The binder covers a patch of strands and neighbouring loops on a lipocalin-like domain-containing protein from Flavobacteriaceae. This surface mixes acidic, polar and hydrophobic side chains. All structures and binding outcomes here come from computation rather than measurement.

Target sequence: MKIKKLLPFIFGLIFTTISCSSDDVDLNPNYPSEFINTWLESYEESYGIYRPSDYKIFPESIYRQSYTFMINNECEYLVLSPVDAHYIEKGYWEYIEKDNVINIYNPDKELFKKLKVTSIAAELLQIE

Starting nanobody: EVQLLESGGGLVQAGDSLRLSCAASGRISSAIIMGWFRQAPGKEREFVAAISNNGRRTYYADSVKGRFTISRDNAKNTVYLQMNSLKPEDTAIYYCAAVHVAYARNPFSPSSYQYWGQGTQVTVSS

Backbone model:
Amino acid sequence: MKIKKLLPFIFGLIFTTISCSSDDVDLNPNYPSEFINTWLESYEESYGIYRPSDYKIFPESIYRQSYTFMINNECEYLVLSPVDAHYIEKGYWEYIEKDNVINIYNPDKELFKKLKVTSIAAELLQIE
Amino acid sequence: EVQLLESGGGLVQAGDSLRLSCAASGRISSAIIMGWFRQAPGKEREFVAAISNNGRRTYYADSVKGRFTISRDNAKNTVYLQMNSLKPEDTAIYYCAAVHVAYARNPFSPSSYQYWGQGTQVTVSS
Repeated sequence: MKIKKLLPFIFGLIFTTISCSSDDVDLNPNYPSEFINTWLESYEESYGIYRPSDYKIFPESIYRQSYTFMINNECEYLVLSPVDAHYIEKGYWEYIEKDNVINIYNPDKELFKKLKVTSIAAELLQIE
Repeated sequence: EVQLLESGGGLVQAGDSLRLSCAASGRISSAIIMGWFRQAPGKEREFVAAISNNGRRTYYADSVKGRFTISRDNAKNTVYLQMNSLKPEDTAIYYCAAVHVAYARNPFSPSSYQYWGQGTQVTVSS
């Protein structure tokens, strides 16, 4: 009996848009599109409240957290150091819908942080 | 490290237009604010214009509102300053500046910016 693999048109269906870039492929995201933004913690309102980076002119701070989430599951995040200069790290992110959690991974794809999402809207990301 | 390189300066007549460009290279974040400052001889460096990382917010000094337009092309990591209706008082060295949004405090202040270009001369004769 012949063993057949059923892969009749996976490549054809995936790339029917004639797109040559994986960054242009719609990968059925499992997250609200509002997550795609650059977020700054507006702790003057309350700790855990994040606003888009262009929401206002934020007051001066040396401890303002920043997260940027991008369509291609790449992110940038501020690493806050109590003893050294803060720095921007590039990594990866995913949203776990059933738990309302954002997982952030470092460049080596190790888990860096879990963010429990309690609210998301066009100009609000609230983290517990 | 971010490197900024301005271009497009020159000598023009009052009423003319110029377009400045500032190309960013190096380890560029998607979340940088970019701006333009200028310094005339014997004066302090002053704010001209700034643009948010996504281009949705723009800021202008009162002296240039309605005449200058800041824009950016993030695919090219480039910011532009379109300068129309130029006046002799616009004569200065124009500097491009950049800062990550997490460190940005006041887009109008030079002290808020981490990275600076070498500048391009704009001279407007009457």

Numbering is sequential along each chain, not by an antibody scheme. Of the nanobody's binding loops, CDR1 lies near target Glu76, CDR2 meets target Asp54, and CDR3 reaches target Ile57 and Ile88. Every mutation is made in the template, meaning the best nanobody so far.

## Variant 1

Problem: How does Ser52Pro in CDR2 fare?

Solution: It is predicted to impair binding greatly. Proline presses against target Asp54, which serine only grazed, but binder Asn53 loses its hydrogen bond to target Ser53, and binder Val101 leaves target Leu40. The rigid ring may distort the loop.

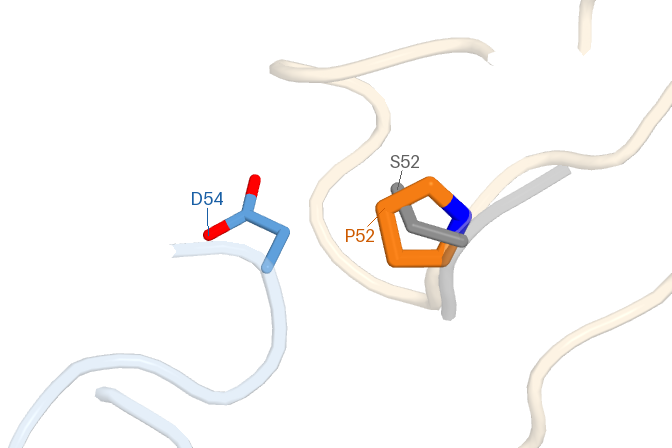
Ser52Pro beside target Asp54, with the old side chain gray, the new one orange and the target blue. Each close-up shows one of several predicted models, with close polar atoms joined by dashes; a bond that most other predictions lack is treated as absent in the text.

## Variant 2

Problem: What follows from Pro107Trp and Phe108Ile in CDR3?

Solution: The modelled interaction gets weaker. Both original residues rest on target Ile57; tryptophan keeps that contact, but isoleucine does not. Binder Arg105 also loses its hydrogen bond to the backbone of target Ser61. Either mutation could be responsible.

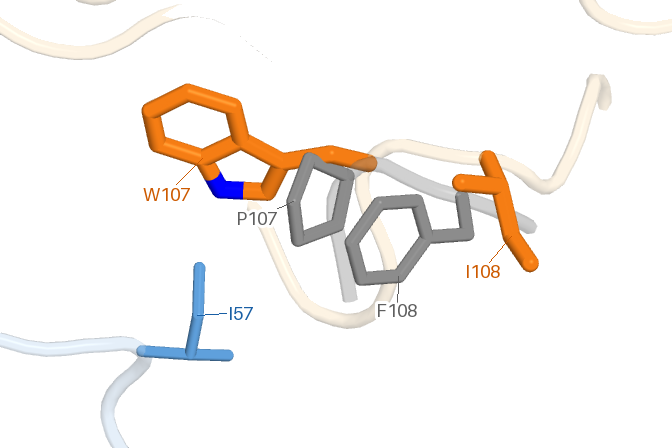
Pro107Trp and Phe108Ile with target Ile57.

## Variant 3

Problem: What happens with Ser29Met in CDR1 and Asn53Asp in CDR2?

Solution: The pair is predicted to improve binding, and both enter the template. Methionine trades serine's hydrogen bond to target Glu76 for packing against target Glu76, Ile88, Glu89 and Lys90. Aspartate keeps the hydrogen bond to target Ser53 but drops the one to target Thr38, which binder Ala31 now touches. Binder Arg105 loses its bond to target Ser61. Burying methionine plausibly helps, though neither mutation is tested alone.

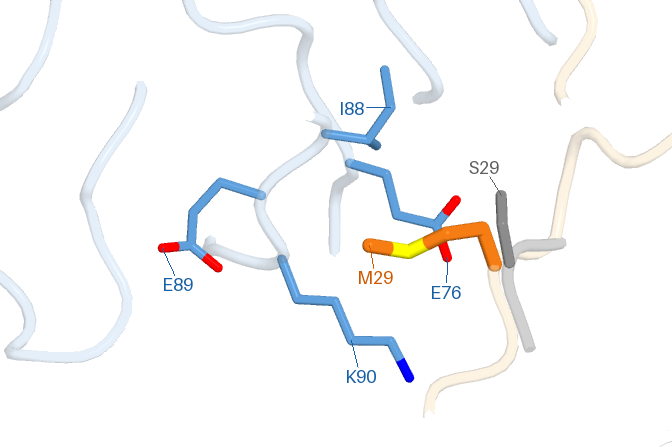
Ser29Met among target Glu76, Ile88, Glu89 and Lys90.

## Variant 4

Problem: What does Ile28Tyr do in CDR1?

Solution: This variant is expected to be a weaker binder. Isoleucine's backbone bonded to target Lys90; tyrosine instead bonds to the backbone of target Ile88 and covers the patch used by binder Met29. That methionine loses target Glu76 and Ile88, and binder Arg27 loses its salt bridge to target Glu89. The neighbours appear to compete for one surface.

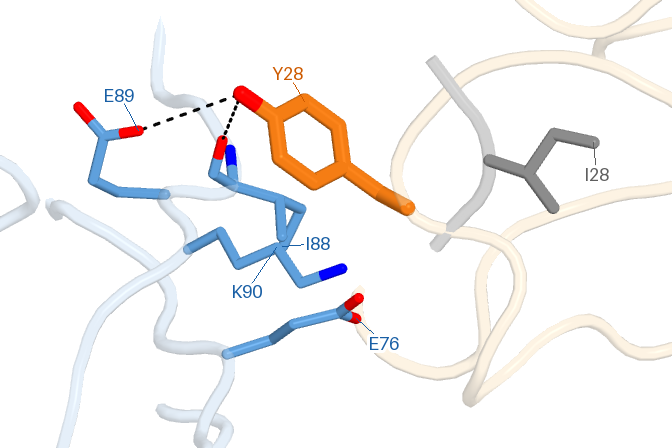
Ile28Tyr with target Glu76, Ile88, Glu89 and Lys90.

## Variant 5

Problem: How do Asn54Asp in CDR2 and Tyr103Asn in CDR3 fare together?

Solution: The modelled interaction gets much weaker. The nanobody cannot be placed reliably, so its new contacts are unknown. In the template, Asn54 hydrogen-bonds to target Asp54, while Tyr103 lies against target Leu78 and Ile88 and bonds to the backbone of target His86. Repulsion between aspartates and loss of the ring are both possible causes.

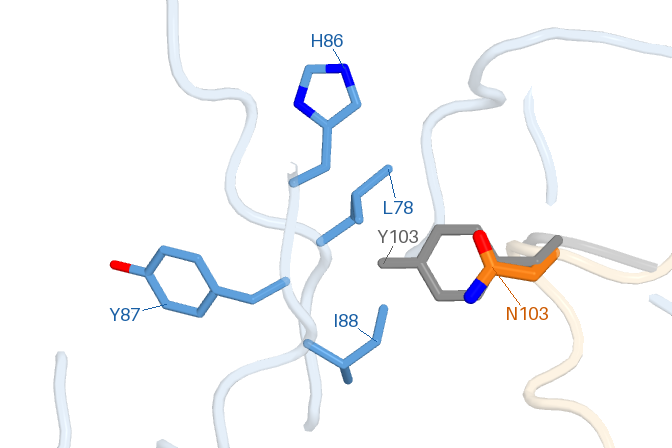
Tyr103Asn, laid onto the earlier pose, with target Leu78, His86, Tyr87 and Ile88.

## Variant 6

Problem: What comes of Ala31Asn in CDR1 with Asp53Gln in CDR2?

Solution: They are predicted to impair binding severely. The template's alanine touches target Thr38 and its aspartate bonds to target Ser53, but the variant yields no trustworthy arrangement to compare. Both replacements are larger, so crowding is one guess.

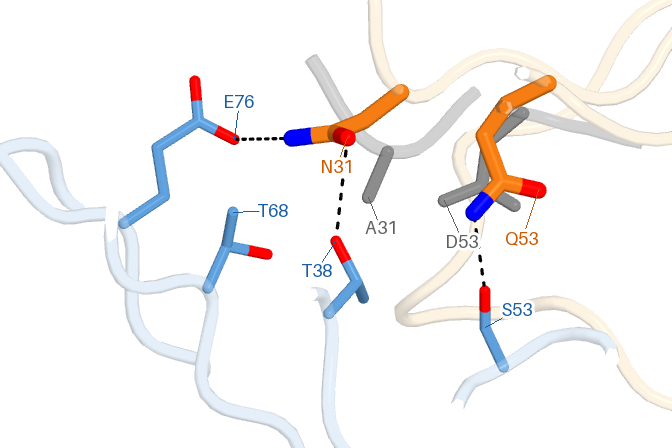
Ala31Asn and Asp53Gln with target Thr38, Ser53, Thr68 and Glu76.

## Variant 7

Problem: What is the effect of His100Phe in CDR3?

Solution: A much weaker binder is expected. Either ring sits against target Ile88, and CDR3 even gains contacts with target Thr38, Ile57 and Ile88. However, CDR1 loses its salt bridge to target Glu89 and the hydrogen bonds from its backbone to target Lys90 and Glu76. Extra packing apparently fails to repay these polar losses.

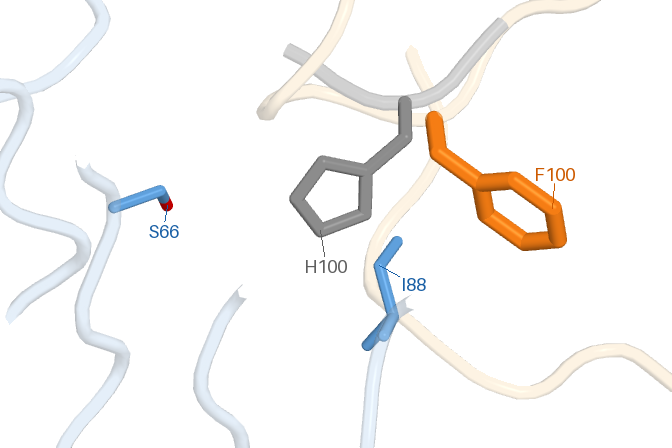
His100Phe near target Ser66 and Ile88.

## Variant 8

Problem: How does Arg105Asn in CDR3 fare?

Solution: The modelled interaction gets stronger, and the mutation joins the template. Arginine formed a salt bridge with target Glu60. Asparagine instead hydrogen-bonds to the backbone of target Ser53, Lys56 and Phe58 and nestles against target Ile57 and Phe58. Binder Asn106 also reaches target Ile57, although binder Tyr103 loses its bond to target His86. A short amide, able to donate and accept hydrogen bonds, seems well matched to this loop's backbone.

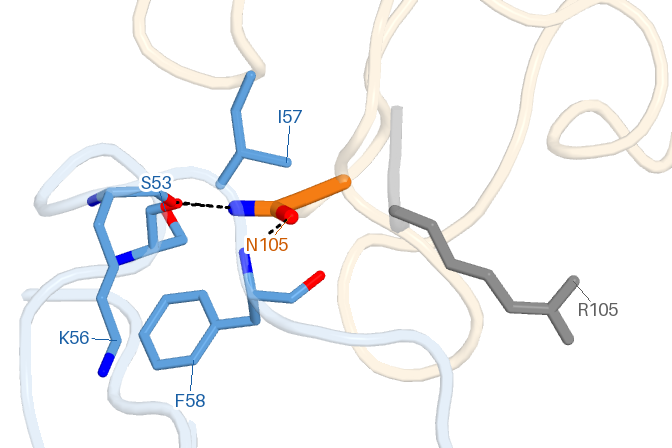
Arg105Asn, with the old binder laid onto the new pose, beside target Ser53, Lys56, Ile57 and Phe58.

## Variant 9

Problem: What happens when CDR3 takes Tyr103Met and Asn105Tyr?

Solution: The result is expected to be a far weaker binder. Tyr103 lay against target Leu78 and Ile88, whereas methionine only brushes target Leu78 and His86. The new Tyr105 leans on target Glu60 without asparagine's backbone bonds, and binder Asn106 leaves target Ile57. Both mutations may contribute.

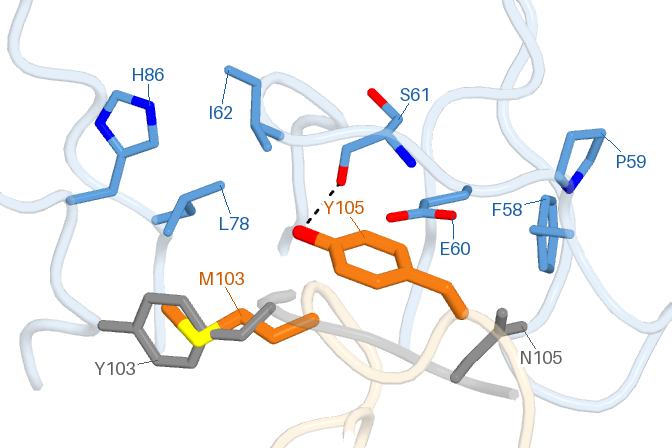
Tyr103Met and Asn105Tyr, with the old binder laid onto the new pose, near target Phe58, Glu60, Leu78 and His86.

## Variant 10

Problem: What does Ile33Gln do in CDR1?

Solution: It is predicted to improve binding and is carried forward. Neither the hydrophobic isoleucine nor the polar glutamine touches the target consistently, so the contacts do not explain the gain.

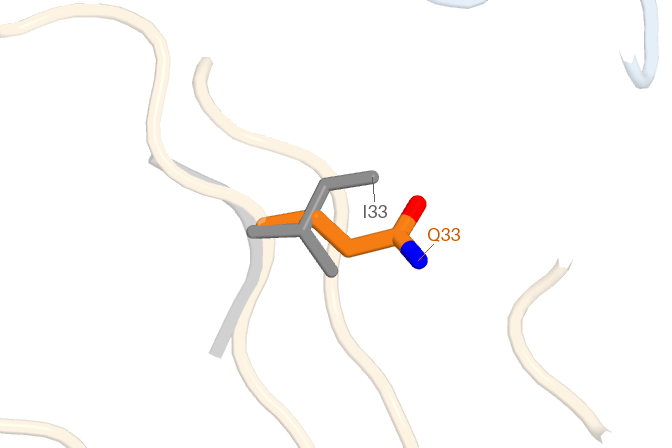
Ile33Gln, with no target residue close enough to draw.

## Variant 11

Problem: What follows from Tyr103Phe and Asn105Arg in CDR3?

Solution: The modelled interaction gets far weaker. In this template, Tyr103 makes a backbone-to-backbone hydrogen bond with target Ser61; phenylalanine instead settles against target Leu78, His86 and Ile88. Arginine recovers its salt bridge to target Glu60 but forfeits asparagine's bonds, and binder Asn106 loses target Ile57. Variant 8 suggests that this reversal accounts for part of the loss.

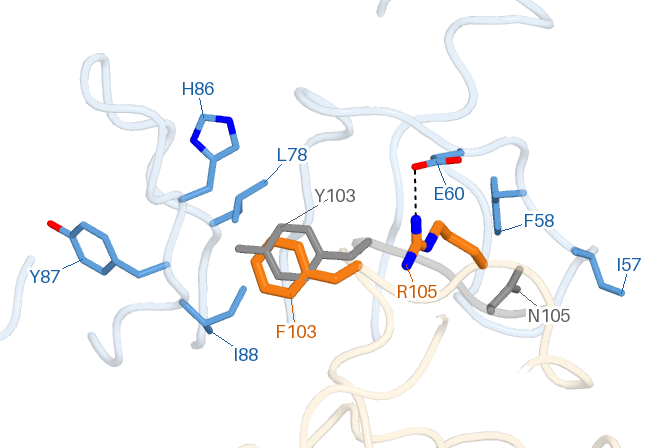
Tyr103Phe and Asn105Arg with target Ile57, Glu60, Leu78, His86 and Ile88.

## Variant 12

Problem: What is the effect of Ser111Tyr in CDR3?

Solution: Predicted binding is about unchanged, and the template keeps serine. Serine has no lasting contact and tyrosine merely skims target Glu60, suggesting a peripheral position.

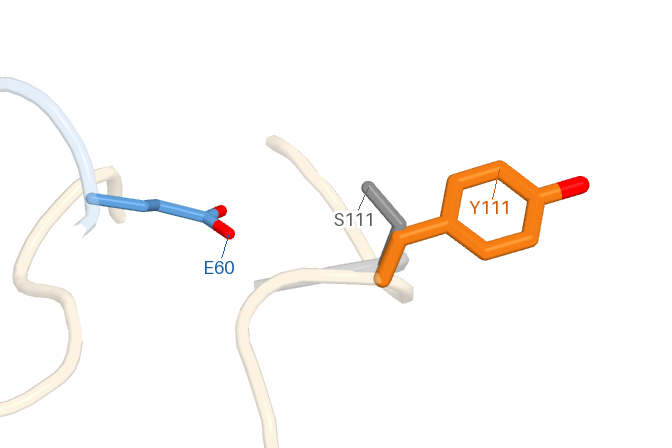
Ser111Tyr near target Glu60.

## Variant 13

Problem: How does Tyr103Glu in CDR3 fare?

Solution: It is predicted to impair binding greatly. The backbone bond to target Ser61 fades to a glancing touch. Binder Asn105 shifts toward target Glu60, losing its bonds to target Ser53 and Lys56 and its contact with target Ile57. A negative charge near this acidic loop, or the missing ring, may unsettle CDR3.

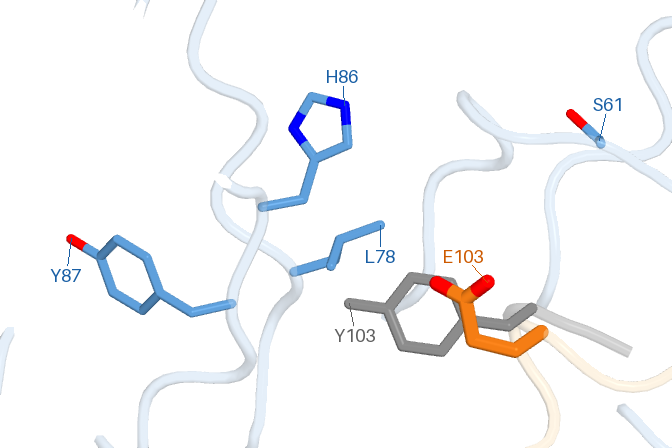
Tyr103Glu with target Ser61, Leu78, His86 and Tyr87.

## Variant 14

Problem: What comes of Arg57Leu in CDR2 with Tyr103Leu in CDR3?

Solution: A weaker binder is expected. Leu57 still touches target Asp54 but cannot make arginine's hydrogen bond to its backbone. Leu103 hardly meets target Ser61, to which tyrosine was bonded. Either lost bond could matter.

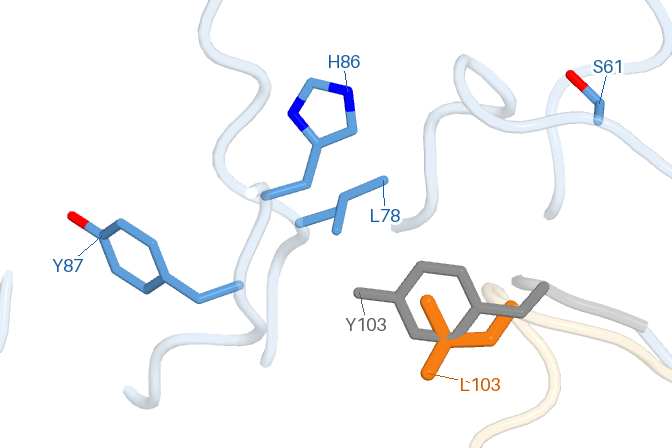
Tyr103Leu with target Ser61, Leu78, His86 and Tyr87.

## Variant 15

Problem: What happens with Met29Phe in CDR1 and His100Thr in CDR3?

Solution: The modelled interaction gets weaker. Phenylalanine keeps methionine's contacts with target Glu76, Ile88 and Lys90 and adds target Glu89. Threonine, like histidine, touches target Ile88. These contacts neither explain the decline nor single out a mutation.

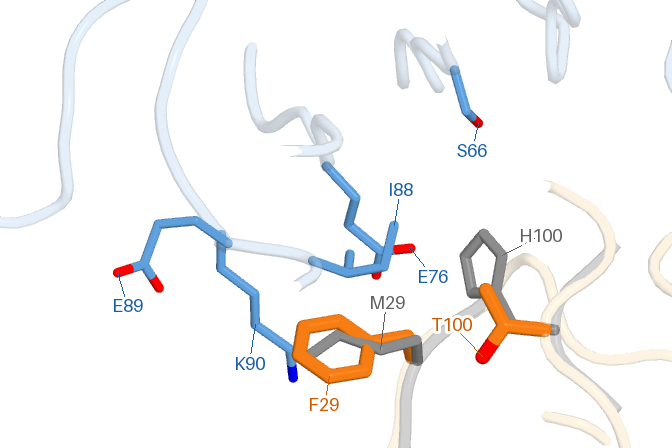
Met29Phe and His100Thr with target Ser66, Glu76, Ile88, Glu89 and Lys90.

## Variant 16

Problem: What does Asn105Leu do in CDR3?

Solution: It is predicted to impair binding severely. Leucine rests against target Glu60, the bonds to the target backbone vanish, and binder Asn106 leaves target Ile57. Since leucine is close to asparagine in size, the amide's chemistry is probably what counts.

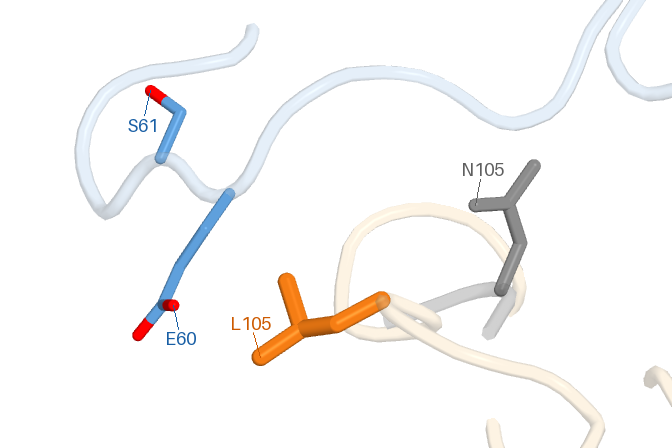
Asn105Leu, with the old binder laid onto the new pose, near target Glu60 and Ser61.

## What the predictions favor

The best design carries Ser29Met, Ile33Gln, Asn53Asp and Arg105Asn, and is expected to be a much stronger binder than the starting nanobody.

Final sequence: EVQLLESGGGLVQAGDSLRLSCAASGRIMSAIQMGWFRQAPGKEREFVAAISDNGRRTYYADSVKGRFTISRDNAKNTVYLQMNSLKPEDTAIYYCAAVHVAYANNPFSPSSYQYWGQGTQVTVSS

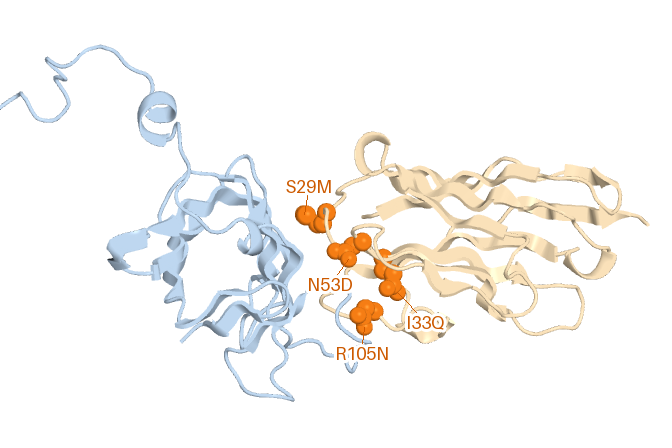
The final complex, with the target pale blue, the binder pale orange and the mutated side chains as orange spheres.

Along the target loop from Ser53 to Phe58, the predictions favor a short amide at binder position 105 that bonds to the backbone, ahead of a long charged or a hydrophobic side chain. Binder Asn106, Pro107 and Phe108 gather around target Ile57. In CDR2, they favor polar partners: Asp53 for target Thr38 and Ser53, and Asn54, Arg56 and Arg57 for target Asp54.

Over the strands, the favored design places binder Met29 and His100 against target Ile88, supported by binder Arg27 pairing with target Glu89 and binder Ser30 bonding to target Glu76. It keeps tyrosine at 103, although only glutamate is tried there alone, and has glutamine at 33 for reasons that remain unclear.

The predictions disfavor proline at binder position 52, an acid at 103, and bulkier rings at 28 or 100 that add packing while displacing the polar contacts of CDR1.